Engineer: The two chains come first, the target and then the nanobody that serves as the starting design.
Target, an acyl carrier protein from unclassified Streptomyces: MRSPLSVGGGILRILSKVFVTPEKSMSFDELKDIMIAMGIPDSDIRLDASREEAGLDSIAVVELALLLRSERGLQVTEDELAAAGTIGDVAALVAVR
Starting nanobody: QVQLQESGGGLVQPGGSLRLSCAASGLPILLSDMSWYRQAPGKERELVATTSSSSGSTQYADSVKGRFTISRDNAKNTVSLQMNSLKPEDTAVYYCNLRRDLLLNAGDYWGQGTQVTVSS

The two are predicted to dock like this:
Amino acid sequence: MRSPLSVGGGILRILSKVFVTPEKSMSFDELKDIMIAMGIPDSDIRLDASREEAGLDSIAVVELALLLRSERGLQVTEDELAAAGTIGDVAALVAVR
Amino acid sequence: QVQLQESGGGLVQPGGSLRLSCAASGLPILLSDMSWYRQAPGKERELVATTSSSSGSTQYADSVKGRFTISRDNAKNTVSLQMNSLKPEDTAVYYCNLRRDLLLNAGDYWGQGTQVTVSS
């Protein structure tokens, strides 16, 4: 169960008795645009590619997690990205958030 | 290799308009802050306008607010500066700047500039 967020000294909460606000999501095309802008060649970004084939090493995973948060507000963790075996698995993580 | 190509400069009468364009190649502008700077003869280069990658916000020098509009087109990999109600004091070489602070890919890139001259 997800709780509404409070910020600063204000507590104007979304009415919590009610419904979970849908989490943001990202299409594969949007994910691909971010990865290309990180410097990953377009041809390496395929749904069946492993993270290693797409150049998502440990540093790239950290950067992707930061970018997903800063650009789209997605809370996908480094651990979740590291556990994804393929780019298709990464795409699934961002599609349901 | 990253290249920035400005275009759209020229000679225009006071009160006129010009639209500058900056085409980036070798790097998508999606994750980059894009800015226009200008330098008049004998003066230091000054920031004119910027558009942030992360917030999409825009900022303008006080001297151009209300007259200039920066816009970006990530799909076309371009940034533009619409300059209206031009004044002689807007005469300068205008430079496009691309800046990014990614862990894997950081950089600060400049175009060669385009001359804008506002004269009767």
């Amino acid at each position: 169960m997800r709780s509404p967020l409070s910020v600063g000294g204000g507590i104007l909460r979304i009415l919590s008795k009610v419904f979970v606000t849908p989490e943001k999501s990202m299409s594969f095309d949007e994910l691909k645009d971010i990865m290309i802008a990180m410097g990953i060649p377009d041809s390496d970004i395929r749904l069946d590619a492993s993270r290693e084939e797409a150049g998502l090493d440990s540093i790239a995973v950290v950067e992707l997690a930061l970018l997903l948060r800063s650009e789209r507000g997605l809370q996908v963790t480094e651990d979740e990205l590291a556990a994804a075996g393929t780019i298709g698995d990464v795409a699934a993580l961002v599609a349901v958030r | 290799q990253v290249q920035l190509q400005e275009s759209g400069g020229g000679l225009v009468q006071p009160g006129g308009s010009l639209r500058l364009s900056c085409a980036a190649s070798g790097l998508p502008i999606l994750l980059s802050d894009m800015s226009w700077y200008r330098q008049a003869p004998g003066k230091e280069r000054e920031l004119v306008a910027t558009t942030s990658s992360s917030s999409g916000s825009t900022q303008y020098a006080d001297s151009v607010k209300g007259r200039f509009t920066i816009s970006r087109d990530n799909a076309k990999n371009t940034v533009s500066l619409q300059m209206n109600s031009l004044k002689p004091e807007d005469t300068a070489v205008y430079y496009c700047n691309l800046r990014r602070d990614l862990l894997l890919n950081a950089g600060d890139y400049w175009g060669q500039g385009t001359q804008v001259t506002v004269s009767s």
Where on the target does this binder sit?

Analyst: Mostly on helices. The patch is a greasy strip (target I34, I36, A37, M38, I59, A60, L67) edged with acids (target D33, D57, E63, E71), with target G39, I40 and G55 in nearby loops. Acyl carrier proteins carry growing acyl chains on a flexible arm attached to a conserved serine.

Engineer: And the binder's side of it?

Analyst: In CDR1, P28, L30 and L31 gather around target A37; L30 also reaches target D33 and I34, and L31 reaches target L67 and E71. In CDR3, R100 hydrogen-bonds to the backbone of target A37, while L102, L103 and L104 lie near target E63. Numbering simply runs along each chain, not by an antibody scheme. Nothing here has been tested at the bench: the structures, and every effect on binding, are a model's predictions.

Engineer: The first design pairs P28V with L104H. P28 rests against target A37; L104 packs on target I59 and A60, and its backbone hydrogen-bonds to target E63. What happens?

Analyst: Predicted binding is reduced, so the current lead stays. The model gives no reliable placement for either new side chain. Histidine is more polar than leucine, which probably suits target I59 and A60 less well, but the two changes can't be separated.

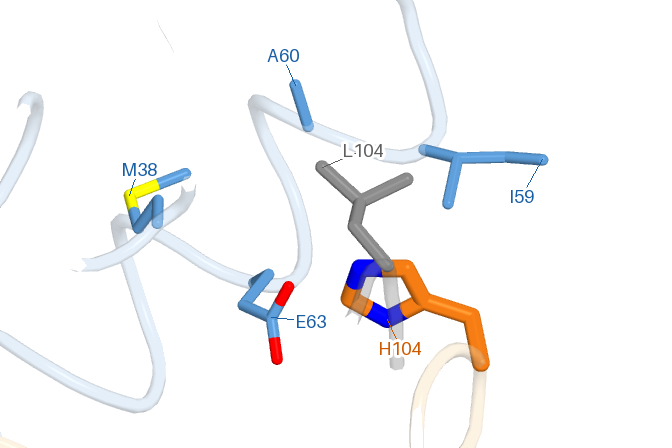
L104H laid onto the earlier design's pose, near target M38, I59, A60 and E63, with the old side chain gray, the new one orange and the target's residues blue. Throughout, dashed lines are the polar contacts of just the one model drawn; some don't hold up in repeat predictions, and the text doesn't count them.

Engineer: Next, P28S with N105A. P28 has the same contact with target A37, and N105 only grazes target M38 and E63. Better or worse?

Analyst: A predicted loss; neither change is kept. The new contacts are too uncertain to read. Serine is small and polar, so it likely offers target A37 less greasy surface than proline, though N105A may share the blame.

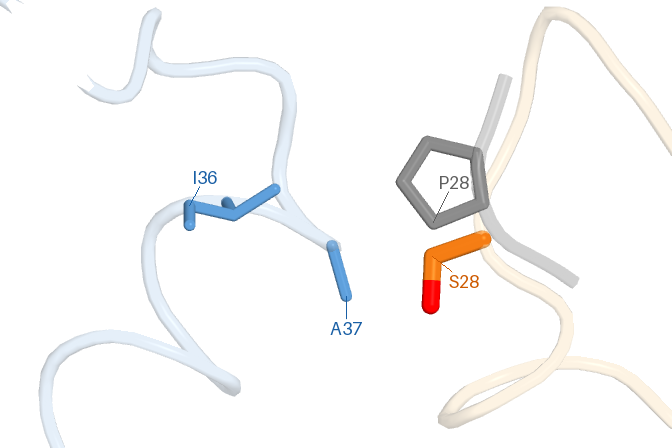
P28S beside target I36 and A37.

Engineer: A single change now: L102F. L102 packs on target E63. Does an aromatic ring help there?

Analyst: The model says no: this design is less likely to bind, and L102 stays. Phenylalanine is bulkier than leucine and may fit poorly, but without a trustworthy pose that is only a guess.

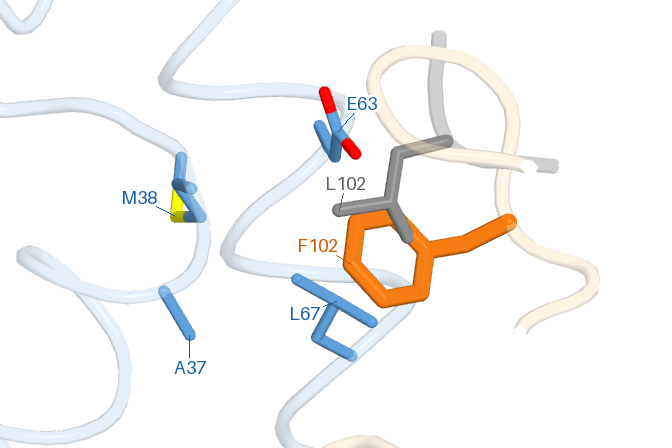
L102F near target A37, M38, E63 and L67.

Engineer: P28E comes with S54Y. P28 packs on target A37, and S54, in CDR2, lightly touches target S70 and E71. How does the pair do?

Analyst: It is computed to be unfavorable, and the current lead is unchanged. No dependable contacts come with it. A negative charge at 28 would sit close to a greasy patch with target D33 nearby, a plausible cost, but S54Y could matter as well.

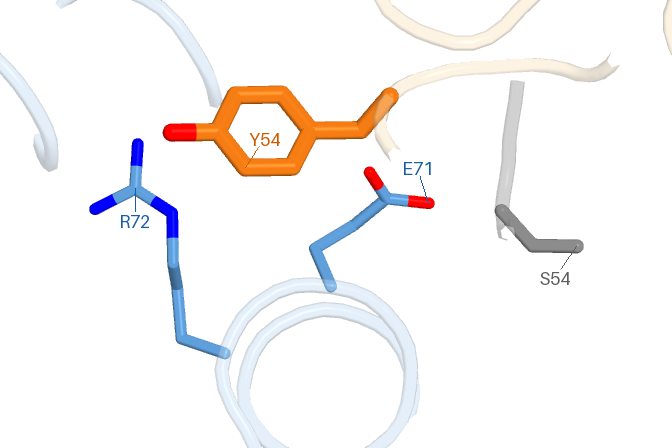
S54Y laid onto the earlier design's pose, near target E71 and R72.

Engineer: L31H is next. L31 packs on target A37, L67 and E71. Could histidine take over?

Analyst: Not by the model; predicted binding is reduced and L31 remains. Where the histidine settles is unclear. Its more polar ring is probably a weaker match than leucine for target A37 and L67.

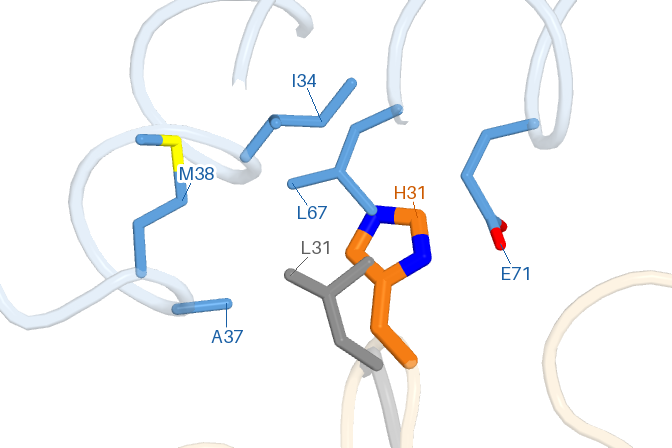
L31H laid onto the earlier design's pose, near target I34, A37, M38, L67 and E71.

Engineer: What about L31I, at the same spot with the same three contacts to replace?

Analyst: Predicted binding is unchanged, so the lead keeps leucine. I31 holds target A37, L67 and E71 and adds M38, while the N105 side chain gains a hydrogen bond to the backbone of target M38. Isoleucine is as greasy as leucine and similar in size, which likely explains the tie.

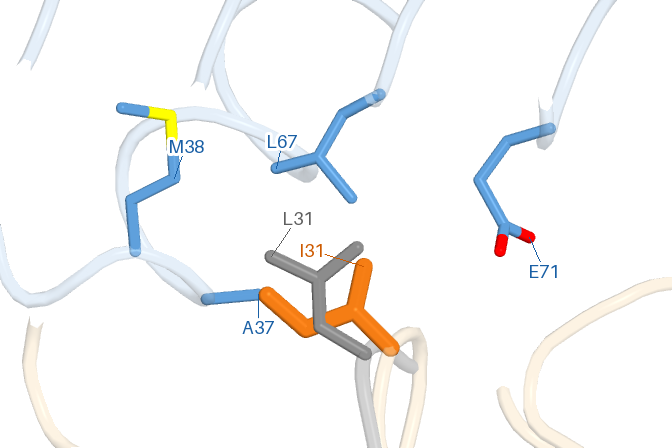
L31I, with the old binder laid onto the new pose, near target A37, M38, L67 and E71.

Engineer: L31F arrives with R99K. L31 has the contacts just described; R99, in CDR3, has no steady contact with the target. Does the larger greasy group pay off?

Analyst: A predicted loss, and neither change is carried forward. The pose is too uncertain to list contacts. Phenylalanine keeps the greasy character but is larger, so size may be the problem, if R99K isn't.

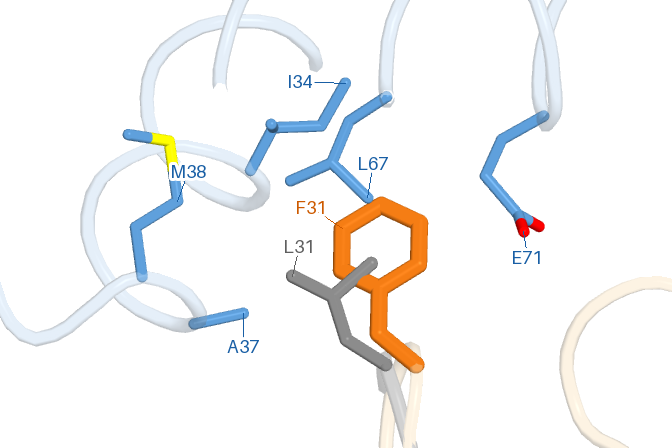
L31F near target I34, A37, M38, L67 and E71.

Engineer: Two aspartates next: L30D and R100D. L30 packs on target D33, I34 and A37; the R100 side chain hydrogen-bonds to the backbone of target A37. What does the model make of them?

Analyst: This design is less likely to bind, and the lead stands. Neither aspartate is placed with confidence. At position 30 a negative charge would replace a greasy group beside target D33, itself negative, so repulsion is a fair inference. How much R100D adds is unknown.

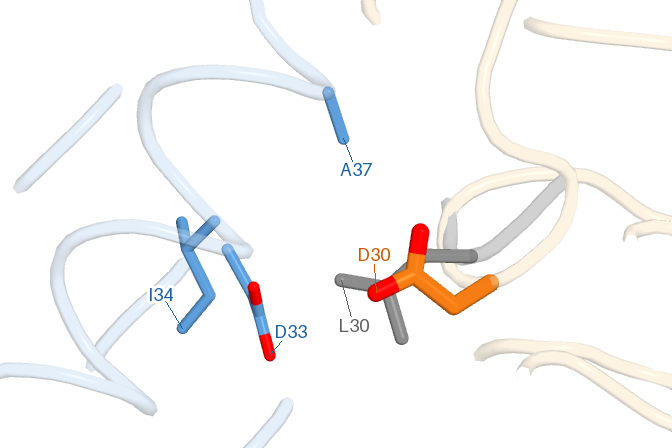
L30D laid onto the earlier design's pose, near target D33, I34 and A37.

Engineer: N105Q, alone. N105 only grazes target M38 and E63. Does one step longer matter?

Analyst: Predicted binding is improved, and N105Q enters the current lead. The contacts hardly account for it: Q105 also touches only lightly, now at target A37 and E63. Glutamine stays polar and uncharged with a longer reach, but how that helps isn't visible.

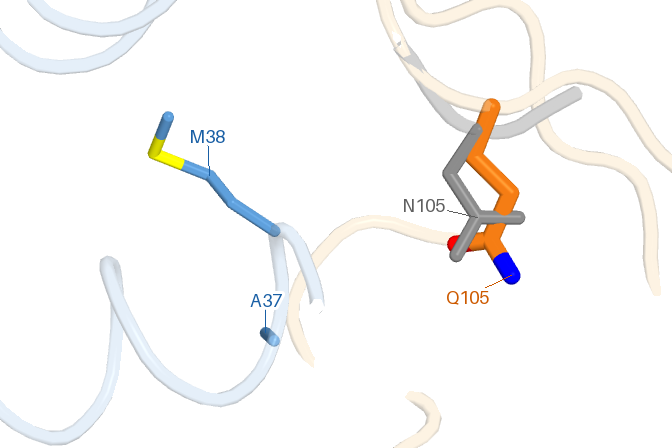
N105Q near target A37 and M38.

Engineer: On that new lead, L102T and L104Y go in together. L102 packs on target E63; L104 packs on target I59, A60 and E63, with its backbone hydrogen-bonded to E63. The outcome?

Analyst: A large predicted loss, so both leucines stay. The model has no firm placement for either replacement. Threonine is smaller and more polar than leucine and tyrosine is bulkier with a polar end, so greasy packing probably suffers, but the share of each is unknown.

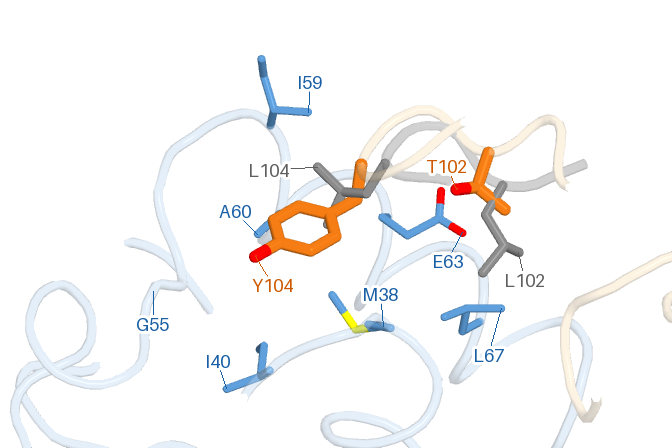
L104Y and L102T near target M38, I40, G55, I59, A60, E63 and L67.

Engineer: S53R, in CDR2. S53 lightly touches target E71. Does a positive charge change the picture?

Analyst: Not in the ranking: predicted binding is unchanged, and the lead keeps serine for now. The contacts do change, with R53 forming a salt bridge to target E71 and S54 gaining a hydrogen bond to the same residue. The opposite charges suit each other, but the cost of holding a long, flexible side chain may cancel the benefit.

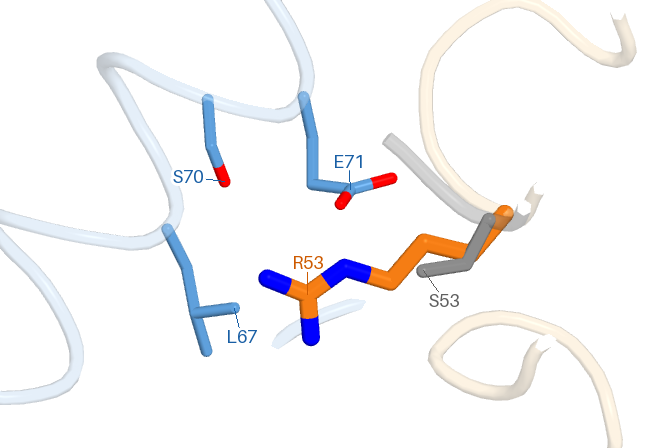
S53R near target L67, S70 and E71.

Engineer: Four changes at once: L30Y, S53E, R100Q and L104I. L30 packs on target D33, I34 and A37; S53 grazes target E71; R100 hydrogen-bonds to the backbone of target A37; L104 has its contacts with target I59, A60 and E63. How does it fare?

Analyst: It is computed to be strongly unfavorable, and none of the four is kept. The new contacts can't be trusted. S53E would put a negative charge near target E71, a likely repulsion, but nothing here isolates any one change.

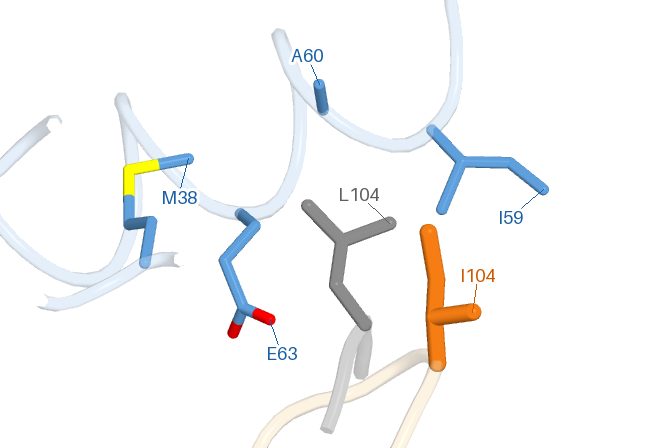
L104I laid onto the earlier design's pose, near target M38, I59, A60 and E63.

Engineer: S53R returns, this time with A106S. S53 still grazes target E71, and A106 has no steady contact with the target. Does the company matter?

Analyst: This pair is a predicted gain, and both changes join the current lead. R53 again forms its salt bridge with target E71, S54 again hydrogen-bonds there, the pose shifts, and L104 now packs on target M38. S53R alone was neutral, so A106S or the combination may be responsible, yet S106 itself touches nothing steadily.

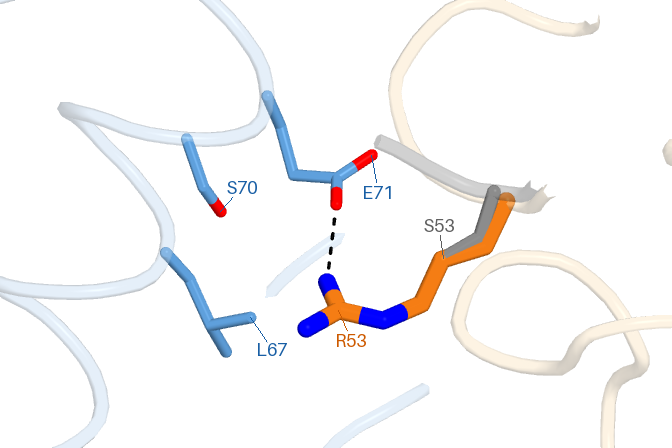
S53R near target L67, S70 and E71.

Engineer: P28L on its own. P28 packs on target A37. Would a longer greasy side chain do more?

Analyst: By the model, it does less: predicted binding is reduced, and proline stays. The contacts don't readily explain this. L28 keeps target A37 and adds I36, while L103 loses its packing on target V62. Leucine is more flexible than proline, which may carry a cost.

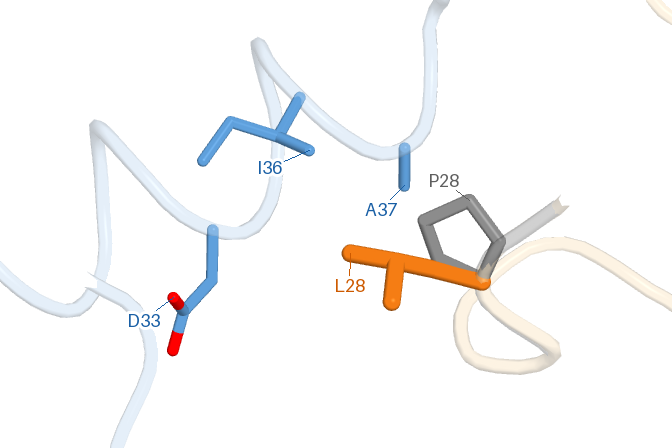
P28L, with the old binder laid onto the new pose, near target D33, I36 and A37.

Engineer: L103Y now. L103 packs on target V62, E63 and L66, and its backbone hydrogen-bonds to E63. What does tyrosine do?

Analyst: Predicted binding comes out level, so L103 stays in the lead. Y103 keeps the backbone bond to target E63 but moves its packing to D57, I59 and A60, and adds a hydrogen bond to D57. L104 meanwhile gains target I40 but gives up I59 and E63. It looks like an even trade: tyrosine brings both a ring and a polar group, at a neighbor's expense.

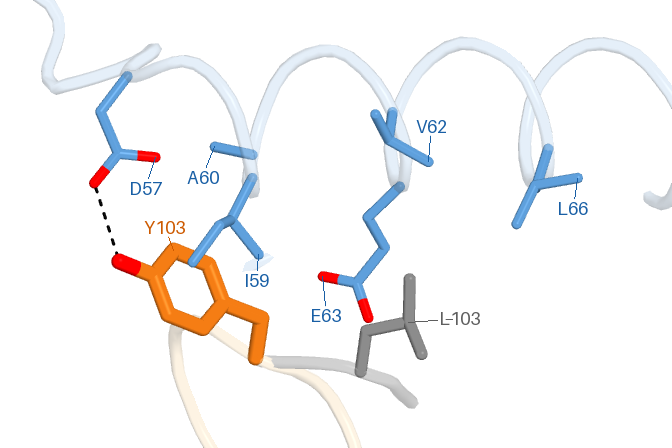
L103Y near target D57, I59, A60, V62, E63 and L66.

Engineer: S52G with R100V. S52 has no steady contact with the target; the R100 side chain hydrogen-bonds to the backbone of target A37. Can the loop spare that bond?

Analyst: Not in this design: it is far less likely to bind, by the model, and both changes are dropped. V100 touches nothing steadily, and L30, L31 and L103 each lose a contact, with target A37, M38 and V62 respectively. Valine can't replace arginine's side-chain hydrogen bond, a likely part of the loss, though S52G is mixed in.

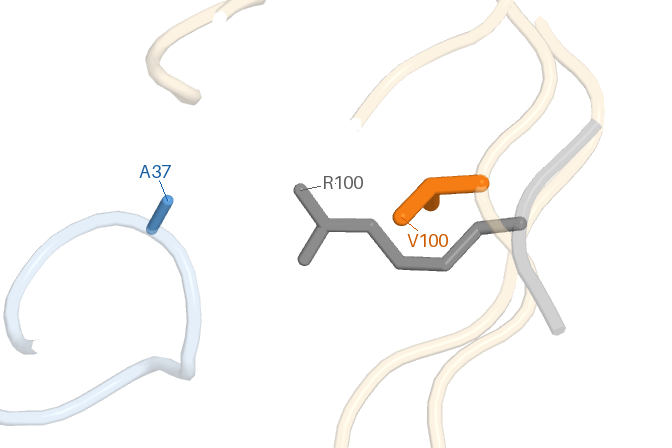
R100V near target A37.

Engineer: S52G again, now with L103Y. S52 still has no steady contact, and L103 has its packing on target V62, E63 and L66 plus the backbone bond to E63. Where does this land?

Analyst: Predicted binding is improved, and both changes enter the current lead. Y103 makes the same new contacts as before, including the hydrogen bond to target D57. L104 gains target I40 but loses M38, I59 and its backbone bond to E63. L103Y alone was neutral, so S52G may help, perhaps through glycine's extra flexibility, since G52 has no steady contact either.

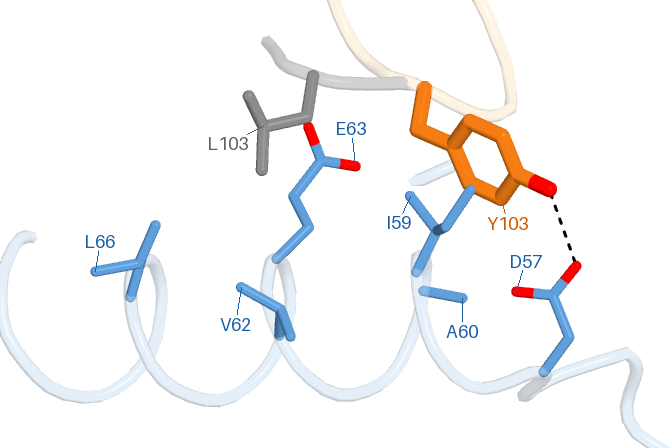
L103Y near target D57, I59, A60, V62, E63 and L66.

Engineer: Another set of four: P28L, S54T, S55G and R100V. P28 packs on target A37, S54 grazes target S70 and E71, S55 has no steady contact, and R100 hydrogen-bonds to the backbone of target A37. What now?

Analyst: A predicted gain, and all four join the lead. L28 packs on target D33, I36 and A37. T54 still only grazes S70 and E71, and G55 and V100 touch nothing steadily. Elsewhere, L104 gains target G39, and Q105 forms a backbone-to-backbone hydrogen bond with M38. That bond and the wider greasy contact at 28 may outweigh the lost arginine bond, but no single change can be credited.

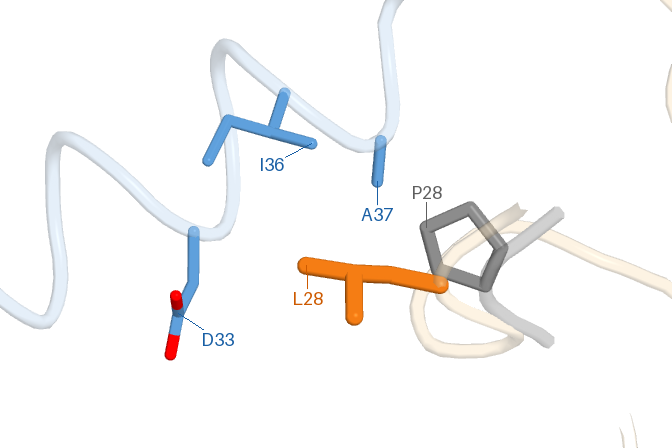
P28L near target D33, I36 and A37.

Engineer: D101N, which removes a negative charge. D101 has no steady contact with the target. Any effect?

Analyst: None to speak of; predicted binding holds steady and D101 stays. N101 has no steady contact either, which fits the flat result.

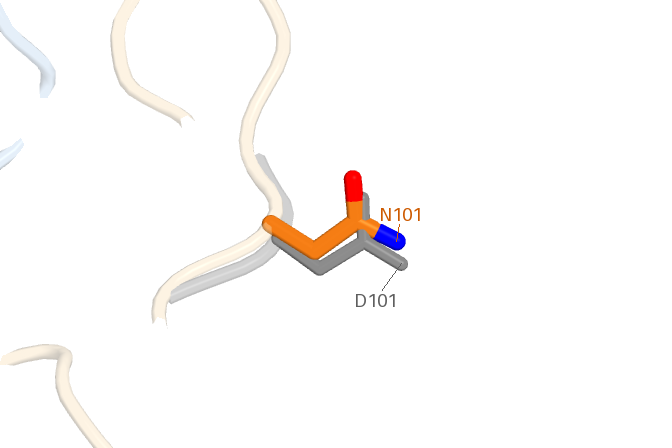
D101N, with the old binder laid onto the new pose and no target residue close enough to be drawn.

Engineer: So which design finishes on top?

Analyst: The one carrying P28L, S52G, S53R, S54T, S55G, R100V, L103Y, N105Q and A106S. Its predicted binding is far better than the starting design's, with moderate confidence in the modelled interface.
Final design: QVQLQESGGGLVQPGGSLRLSCAASGLLILLSDMSWYRQAPGKERELVATTGRTGGSTQYADSVKGRFTISRDNAKNTVSLQMNSLKPEDTAVYYCNLRVDLYLQSGDYWGQGTQVTVSS

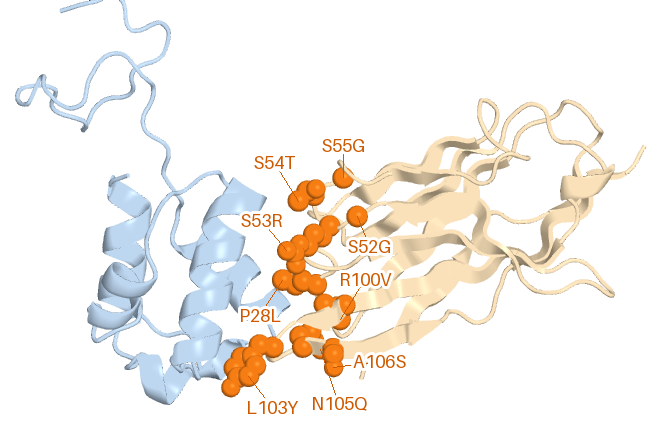
The whole final complex, with the target pale blue, the binder pale orange, and the side chains that differ from the start shown as orange spheres.

Engineer: What does this target want from a binder?

Analyst: The predictions favor greasy, mid-sized side chains in CDR1 against the strip around target A37. At 31, leucine and isoleucine score alike, while histidine does worse, as does phenylalanine in a pair. At 30, leucine is the safe choice; aspartate and tyrosine appear only in losing combinations. Position 28 depends on its setting: leucine loses alone but belongs to a winning set.

Engineer: And the other loops?

Analyst: In CDR2, an arginine at 53 can pair with target E71, though that alone brings no predicted gain. In CDR3, keep leucine at 102 and 104: phenylalanine loses at 102, and every other replacement tried at either position sits in a losing combination. Tyrosine at 103 can reach target D57, but is neutral by itself. Glutamine at 105 is the clearest single gain. Position 100 stays open, since valine appears in both a large loss and a gain.

Engineer: What should be avoided?

Analyst: Negative charge facing the target's acids, and polar groups pressed into the greasy strip; both fit the losses, although most come from combined changes. Also, don't take an added contact as proof of tighter binding: here, several new contacts bring no predicted gain.